Scientist: The target is a T6SS transcription factor RovC-like DNA binding domain-containing protein from Alphaproteobacteria, possibly just one domain of it: MLTTYDREHMKLYMRLLDAAADGATWQEAVAVLFGIDPVNEPERARQVHERHLARARWISESGYRQLAGERNR

The starting binder is an antibody Fv: VH: QVQLVQSGAEVKKPGASVKVSCKASGYTFTDYYIHWVRQAPGQGLEWMGYINTYSGGTKYHQNFKDRVTMTRDTSISTAYMELSRLRSDDTAVYYCARNLLPEGPSYYFGYWGQGTTVTVSS VL: DIVMSQSPSSLSASVGDRVTITCKSSQSLLHRKLRINFLAWYQQKPGKSPKLLIYWADTLQSGVPDRFSGSGSGTDFTLTISSLQPEDFATYYCQQYVTPPTFGQGTKLEIK

Here is the predicted structure of the unmutated complex.
Amino acid sequence: MLTTYDREHMKLYMRLLDAAADGATWQEAVAVLFGIDPVNEPERARQVHERHLARARWISESGYRQLAGERNR
Amino acid sequence: QVQLVQSGAEVKKPGASVKVSCKASGYTFTDYYIHWVRQAPGQGLEWMGYINTYSGGTKYHQNFKDRVTMTRDTSISTAYMELSRLRSDDTAVYYCARNLLPEGPSYYFGYWGQGTTVTVSS
Amino acid sequence: DIVMSQSPSSLSASVGDRVTITCKSSQSLLHRKLRINFLAWYQQKPGKSPKLLIYWADTLQSGVPDRFSGSGSGTDFTLTISSLQPEDFATYYCQQYVTPPTFGQGTKLEIK
């Protein structure tokens, strides 16, 4: 479930989740965290952000259940 | 186990060019940028530029843009840096480095080649 | 370009000491909205390539001993070694991430 890539980039995932919770735009998040210029490469920047944010959300839900035991219900 | 292995030491005369190779292994080559950083004897580190290994796009520091060319060959996972019109103050160890974080040039150099010594002497 | 100033330029310390190295930038490195500082620390031993210790000012790179820590924000940053070990003899560099990247001049740590 968790890959070596995931374990090496847990801090990146946390930052992506924090940025989303704080209302940052995907353009801001991708520029700051990956260094991709969303004006110069808009399609790639969006895809990179979407893939990593989706992974971060899955890890937040599934990883907590696996490490912390069980969810309620 | 990310590994960057560079070509061997070079001795050049002023005015010549040098081309340093950097062969990557242990990861998907096109997922990360390759940067070039040099260090003159007894000096600190100087960033020269990067190549986007996926697209081939480059960015050069202003100090080098007229003399440096960075390329890559994705079929053999290898990046190259060529510096032309060499002068004695180009004597340095030249490193290739991979970003820590994927997909962009994030400028945190998580993995480094062993360095290539280039000596420019008359 | 953003100038990175390190201090001290060199220091000697004993095994077990707590060591601090400072780095000051000529401009703020903080992205306020995301609360990320564009700063990294590297260790370089003689004859070897640099090794990344810390990125985002305070995030420890995988495989780096937890006696290393980074702190600071904006223009003032600190690398701390909580209990100095013999293998920590090296030169330490800070580096900012604003194009173009620039490095501090280094702090040479000698263990005696």

Where do they meet?

Colleague: On a mostly helical surface. VH CDR-H3 reaches target Y5, H9, R44, R51 and the loop around F34. VL CDR-L1 and CDR-L2 cover the target's hydrophobic V32 and L33 and its charged K11, R15, D22 and E28. Binder residues carry VH or VL, and numbering is sequential along each chain. All structures and outcomes here are computed, not measured.

Scientist: Estimate whether VH P102E improves, impairs or maintains binding.

Colleague: It likely impairs it. The proline, in CDR-H3, rests against target Y5, and with glutamate the binder has no reliably predicted placement. That leaves no new contacts to explain the decline. The starting sequence remains the working design.

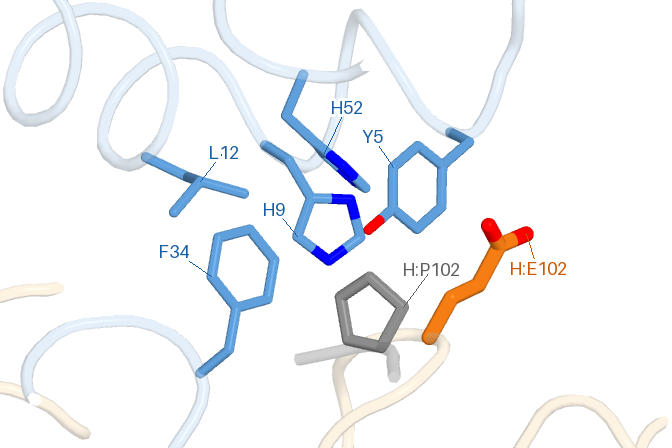
VH P102E is shown near target Y5, H9 and F34, with the old side chain gray, the new one orange and target residues blue. Only one of the repeated predictions is pictured each time, with dashes for its possible hydrogen bonds; the text goes by what most predictions agree on, which may be fewer bonds.

Scientist: Should I expect VL H31Y with VL K33A to boost binding?

Colleague: No, expect a steep decline. In CDR-L1, VL H31 touches target V32, while VL K33 lies against target A24 and forms a salt bridge with target E28. The variant's pose is uncertain. Lost charge pairing or tyrosine's bulk could be responsible, and neither change is kept.

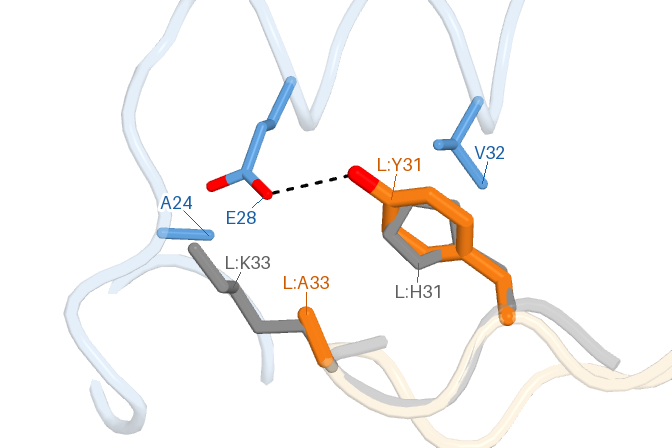
VL H31Y and K33A are shown with target A24, E28 and V32.

Scientist: Do VH N52W and VL T59Q make it bind better?

Colleague: Yes, predicted binding goes up. In CDR-H2, the asparagine only grazes target E41 and R44, whereas tryptophan lies against that arginine, a good partner for a broad aromatic ring. In CDR-L2, glutamine keeps threonine's contact with target K11. Target R44 also gains a hydrogen bond from VH Y33 and loses its salt bridge with VH E103. The credit cannot be divided, and both changes enter the working design.

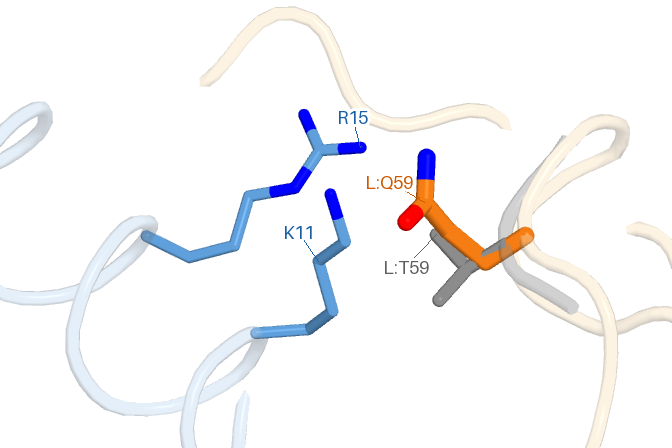
VL T59Q is shown with target K11 and R15.

Scientist: Does VL I36L improve, impair or maintain binding?

Colleague: It likely improves it, and is carried forward. In CDR-L1, isoleucine touches target R15 and L33, and leucine only the arginine. Nearby, VL Q59 gains a hydrogen bond to target R15 as VL R35 loses its backbone bond there, and VL W56 trades target K11 for V32. Leucine's different branching may let its neighbors settle better.

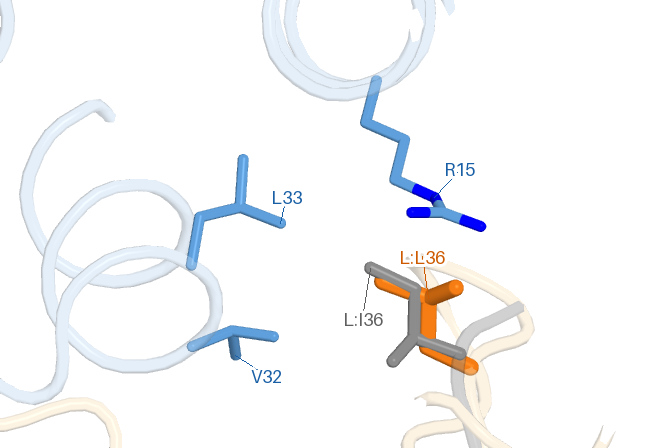
VL I36L is shown with target R15, V32 and L33.

Scientist: Should I expect a boost from VH E103K?

Colleague: No, expect a large decline. This CDR-H3 glutamate forms a salt bridge with target R51. Lysine keeps the backbone hydrogen bond to target R44 and the contact with target V48, but loses the bridge. A positive charge near these arginines probably costs more than small packing shifts elsewhere can repay. Glutamate stays.

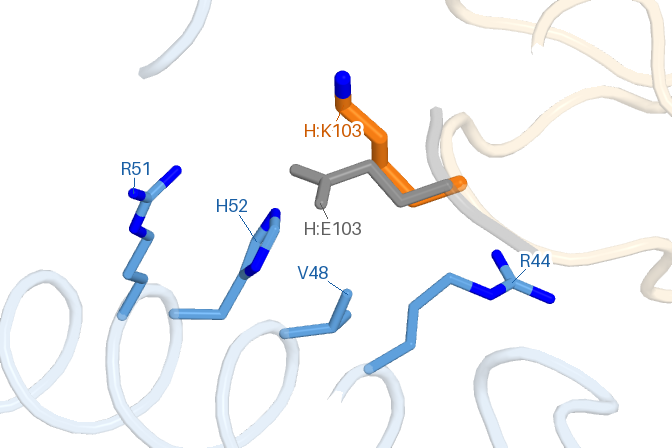
VH E103K is shown with target R44, V48 and R51.

Scientist: Quick question: does VH W52S with VL K33A make it bind better?

Colleague: No, it is predicted to bind far worse. Serine gives up tryptophan's packing against target R44 and finds no lasting contact. Alanine loses lysine's contact with target A24 and its bridge to target E28, which it now hardly reaches. Either loss could matter, and the working design takes neither change.

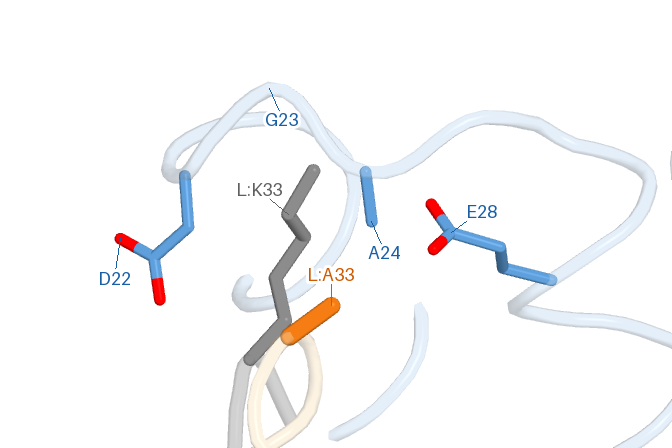
VL K33A is shown with target D22, A24 and E28.

Scientist: Estimate what VL L34F does to binding.

Colleague: It likely maintains it. This CDR-L1 leucine sits against target A19, V32 and L33. Phenylalanine also reaches target A24, E28 and A29, but VL W56 loses touch with target L33. Leucine may already cover the useful hydrophobic surface, so a wider footprint adds little. The working design keeps leucine.

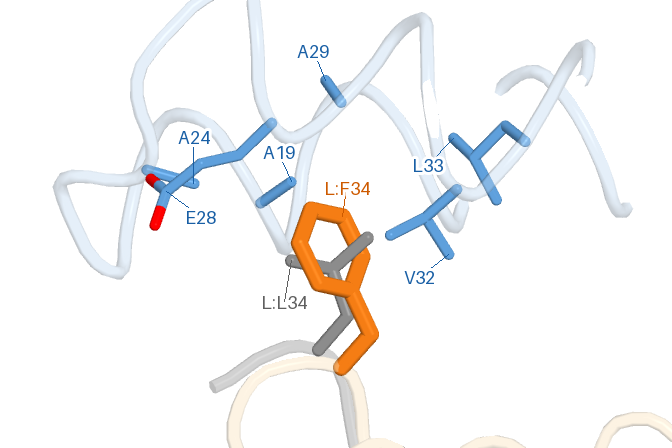
VL L34F is shown with target A19, A29, V32 and L33.

Scientist: Should I expect VH Y33E to boost binding?

Colleague: No, expect a sharp drop. The CDR-H1 tyrosine hydrogen-bonds to target R44, and with glutamate the complex has no dependable predicted arrangement. An acid near an arginine sounds attractive, but it may lack the reach and shape that the ring supplies. Tyrosine stays.

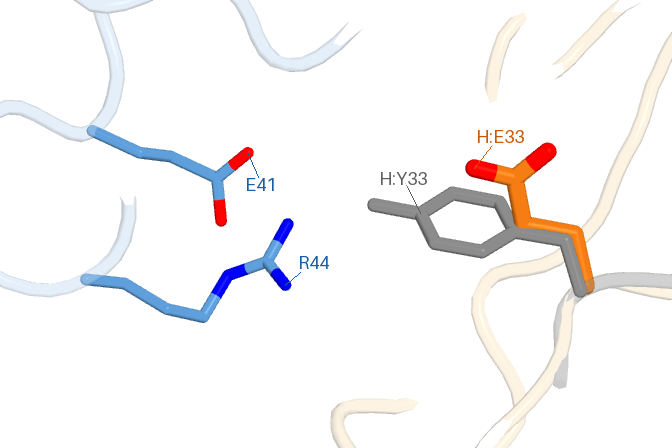
VH Y33E, laid onto the earlier design's pose, is shown with target E41 and R44.

Scientist: Does VL Q59E make it bind better?

Colleague: No, predicted binding stays about the same. Both side chains touch target K11, and the hydrogen bond to target R15 becomes a salt bridge. The cost of drawing a charge out of water may offset the added attraction. Glutamine remains.

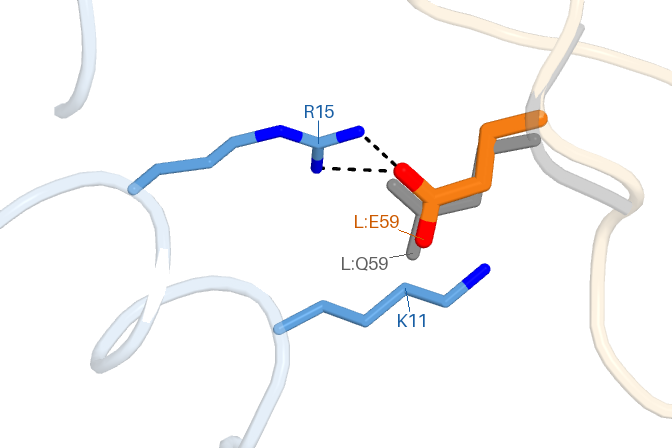
VL Q59E is shown with target K11 and R15.

Scientist: On the present working design, does VH P102E improve, impair or maintain binding?

Colleague: It likely improves it. Glutamate keeps proline's contact with target Y5 and adds a backbone hydrogen bond to it, while VH L100 gains one to target H9. Replacing proline may free the loop to adjust. The same change hurts the starting sequence, so its benefit apparently depends on the changes adopted since. It joins the working design.

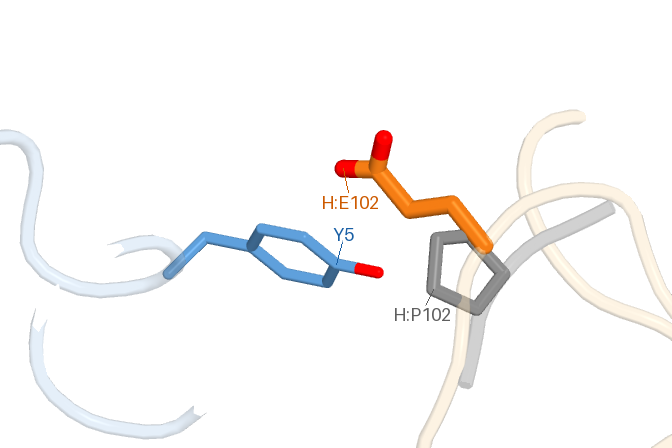
VH P102E is shown with target Y5.

Scientist: Should I expect a boost from the reversal VL L36I?

Colleague: No, expect a decline. Isoleucine adds target V32 and L33 to leucine's contact with target R15, and VL R35 and W56 pick up contacts too. However, VL L34 loses target L33, VL W56 loses target V32, and VH S106 loses a hydrogen bond to the backbone of target F34. Those interactions seem to matter more, and leucine stays.

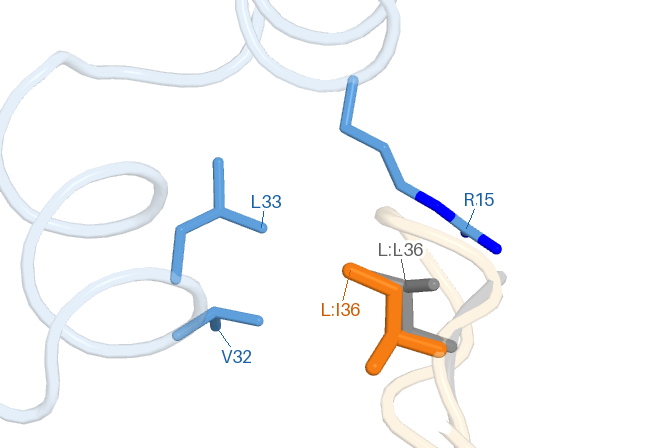
VL L36I is shown with target R15, V32 and L33.

Scientist: Does VH E102I make it bind better?

Colleague: No, it is predicted to bind worse. Isoleucine retains both the packing and the backbone hydrogen bond with target Y5, so the contacts do not explain the difference. The working design keeps glutamate.

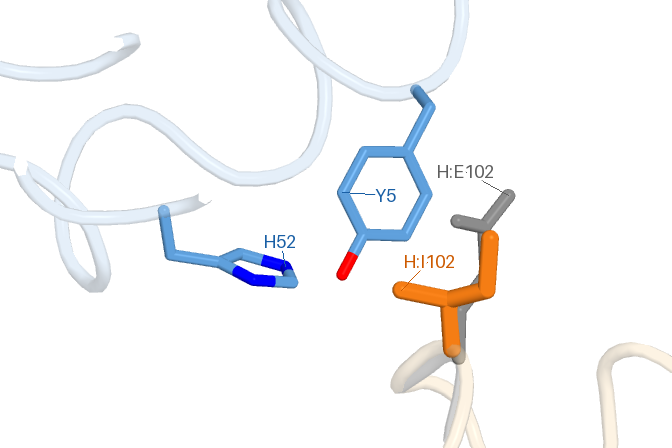
VH E102I is shown with target Y5 and H52.

Scientist: Estimate the effect of VH G104F together with VH Y108F.

Colleague: They likely impair binding severely. In CDR-H3, the glycine just brushes target F34 and I36, and the tyrosine skims target L33. The variant cannot be placed with confidence. Glycine may permit a turn or close approach that a ring prevents, but this trial does not separate that from losing tyrosine's hydroxyl. Both changes are dropped.

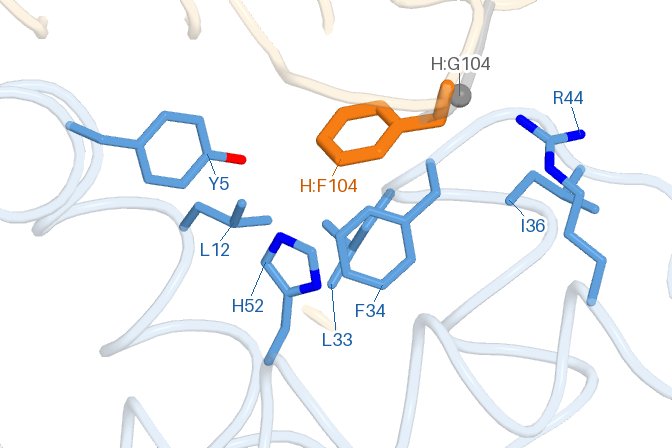
VH G104F is shown with target L33, F34 and I36.

Scientist: Should I expect VH P105T with VL K33A to boost binding?

Colleague: No, expect a large decline. The CDR-H3 proline rests on target G35 and I36, while threonine instead hydrogen-bonds to the backbone of target F34 and G35. Alanine again gives up target A24 and the bridge to target E28, and VH W52 loses target R44. The new bonds apparently cannot cover those losses, though neither change can be blamed alone. Neither is kept.

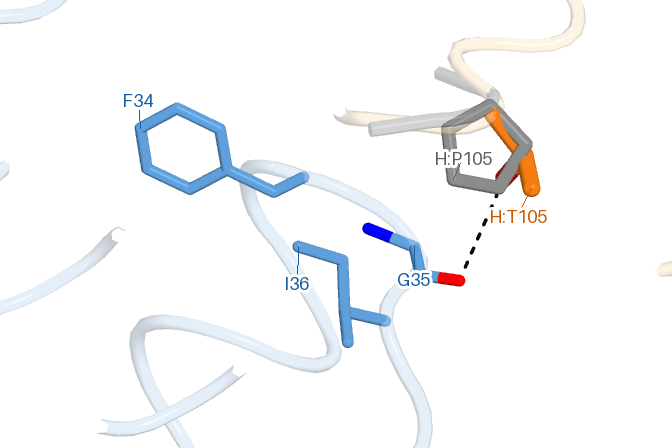
VH P105T is shown with target F34, G35 and I36.

Scientist: Quick question: does VH E103Y make it bind better?

Colleague: No, modelled binding is far worse. Tyrosine preserves the contacts with target R44 and V48, but replaces the salt bridge to target R51 with packing and a hydrogen bond. VH S106 also loses a bond to target F34. Together with the lysine trial, this suggests that the negative charge matters, and glutamate stays.

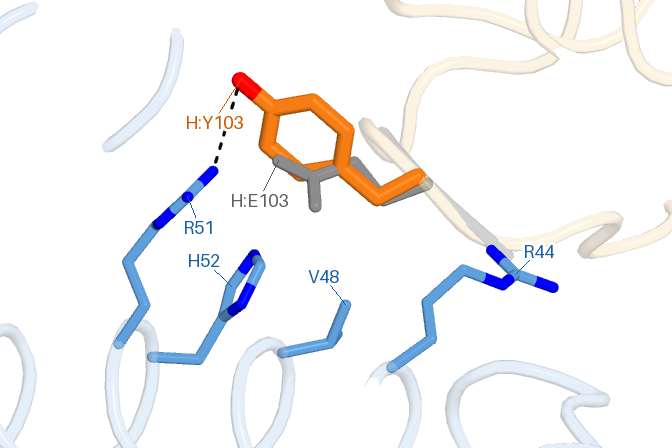
VH E103Y is shown with target R44, V48 and R51.

Scientist: Does VL L34M improve, impair or maintain binding?

Colleague: It likely maintains it. Methionine covers target A19, V32 and L33 as leucine does, and adds target A29. Given the similar result with phenylalanine, this patch seems to accept several hydrophobic shapes. Leucine remains.

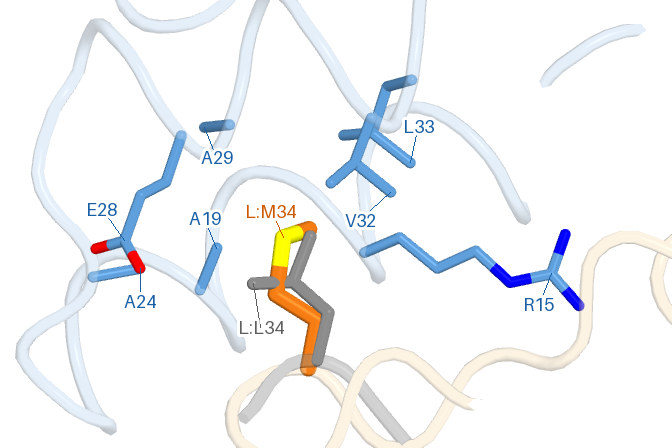
VL L34M is shown with target A19, A29, V32 and L33.

Scientist: Should I expect a boost from VH S106Y with VL W56V?

Colleague: No, expect a steep fall. The CDR-H3 serine bonds to the backbone of target F34 through its own backbone and its hydroxyl, and the CDR-L2 tryptophan spans target R15, V32 and L33. No trustworthy pose emerges for the variant. Tyrosine may crowd the loop, valine may leave a gap, or both. The working design is unchanged.

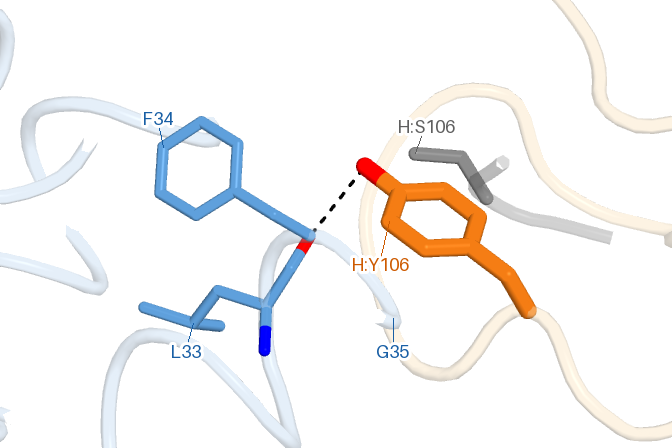
VH S106Y is shown with target L33, F34 and G35.

Scientist: Which design comes out best overall?

Colleague: The one carrying VH N52W, VH P102E, VL I36L and VL T59Q. It is predicted to bind far better than the start, with a confidently modelled interface: VH: QVQLVQSGAEVKKPGASVKVSCKASGYTFTDYYIHWVRQAPGQGLEWMGYIWTYSGGTKYHQNFKDRVTMTRDTSISTAYMELSRLRSDDTAVYYCARNLLEEGPSYYFGYWGQGTTVTVSS VL: DIVMSQSPSSLSASVGDRVTITCKSSQSLLHRKLRLNFLAWYQQKPGKSPKLLIYWADQLQSGVPDRFSGSGSGTDFTLTISSLQPEDFATYYCQQYVTPPTFGQGTKLEIK

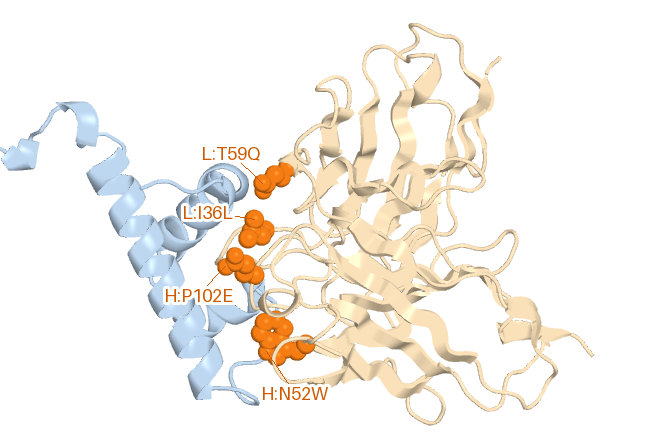
The whole final complex is shown with the target pale blue, the binder pale orange and side chains that differ from the start as orange spheres.

Scientist: So what does this target want from a binder?

Colleague: Along VH, the predictions favor an acid at VH 103 facing target R51, and aromatics around target R44: VH Y33 and, though never changed alone, VH W52. Beside target Y5, glutamate is preferred at VH 102, but only with the other adopted changes present. Compact VH G104, P105 and S106 appear to suit the target's F34 to I36 loop, on the evidence of paired changes.

Along VL, they favor hydrophobic cover over target V32 and L33, from VL W56 and from leucine, methionine or phenylalanine at VL 34. Near target R15, they prefer leucine to isoleucine at VL 36 and accept glutamine or glutamate at VL 59. VL K33 opposite target E28 looks worth keeping, though, like VL W56, its contribution is never isolated.

They argue against removing or reversing the charge at VH 103, putting an acid at VH 33, and probably adding bulk against the target's loop. Extra contacts alone do not ensure better predicted binding, so judge each change also by what its neighbors gain and lose.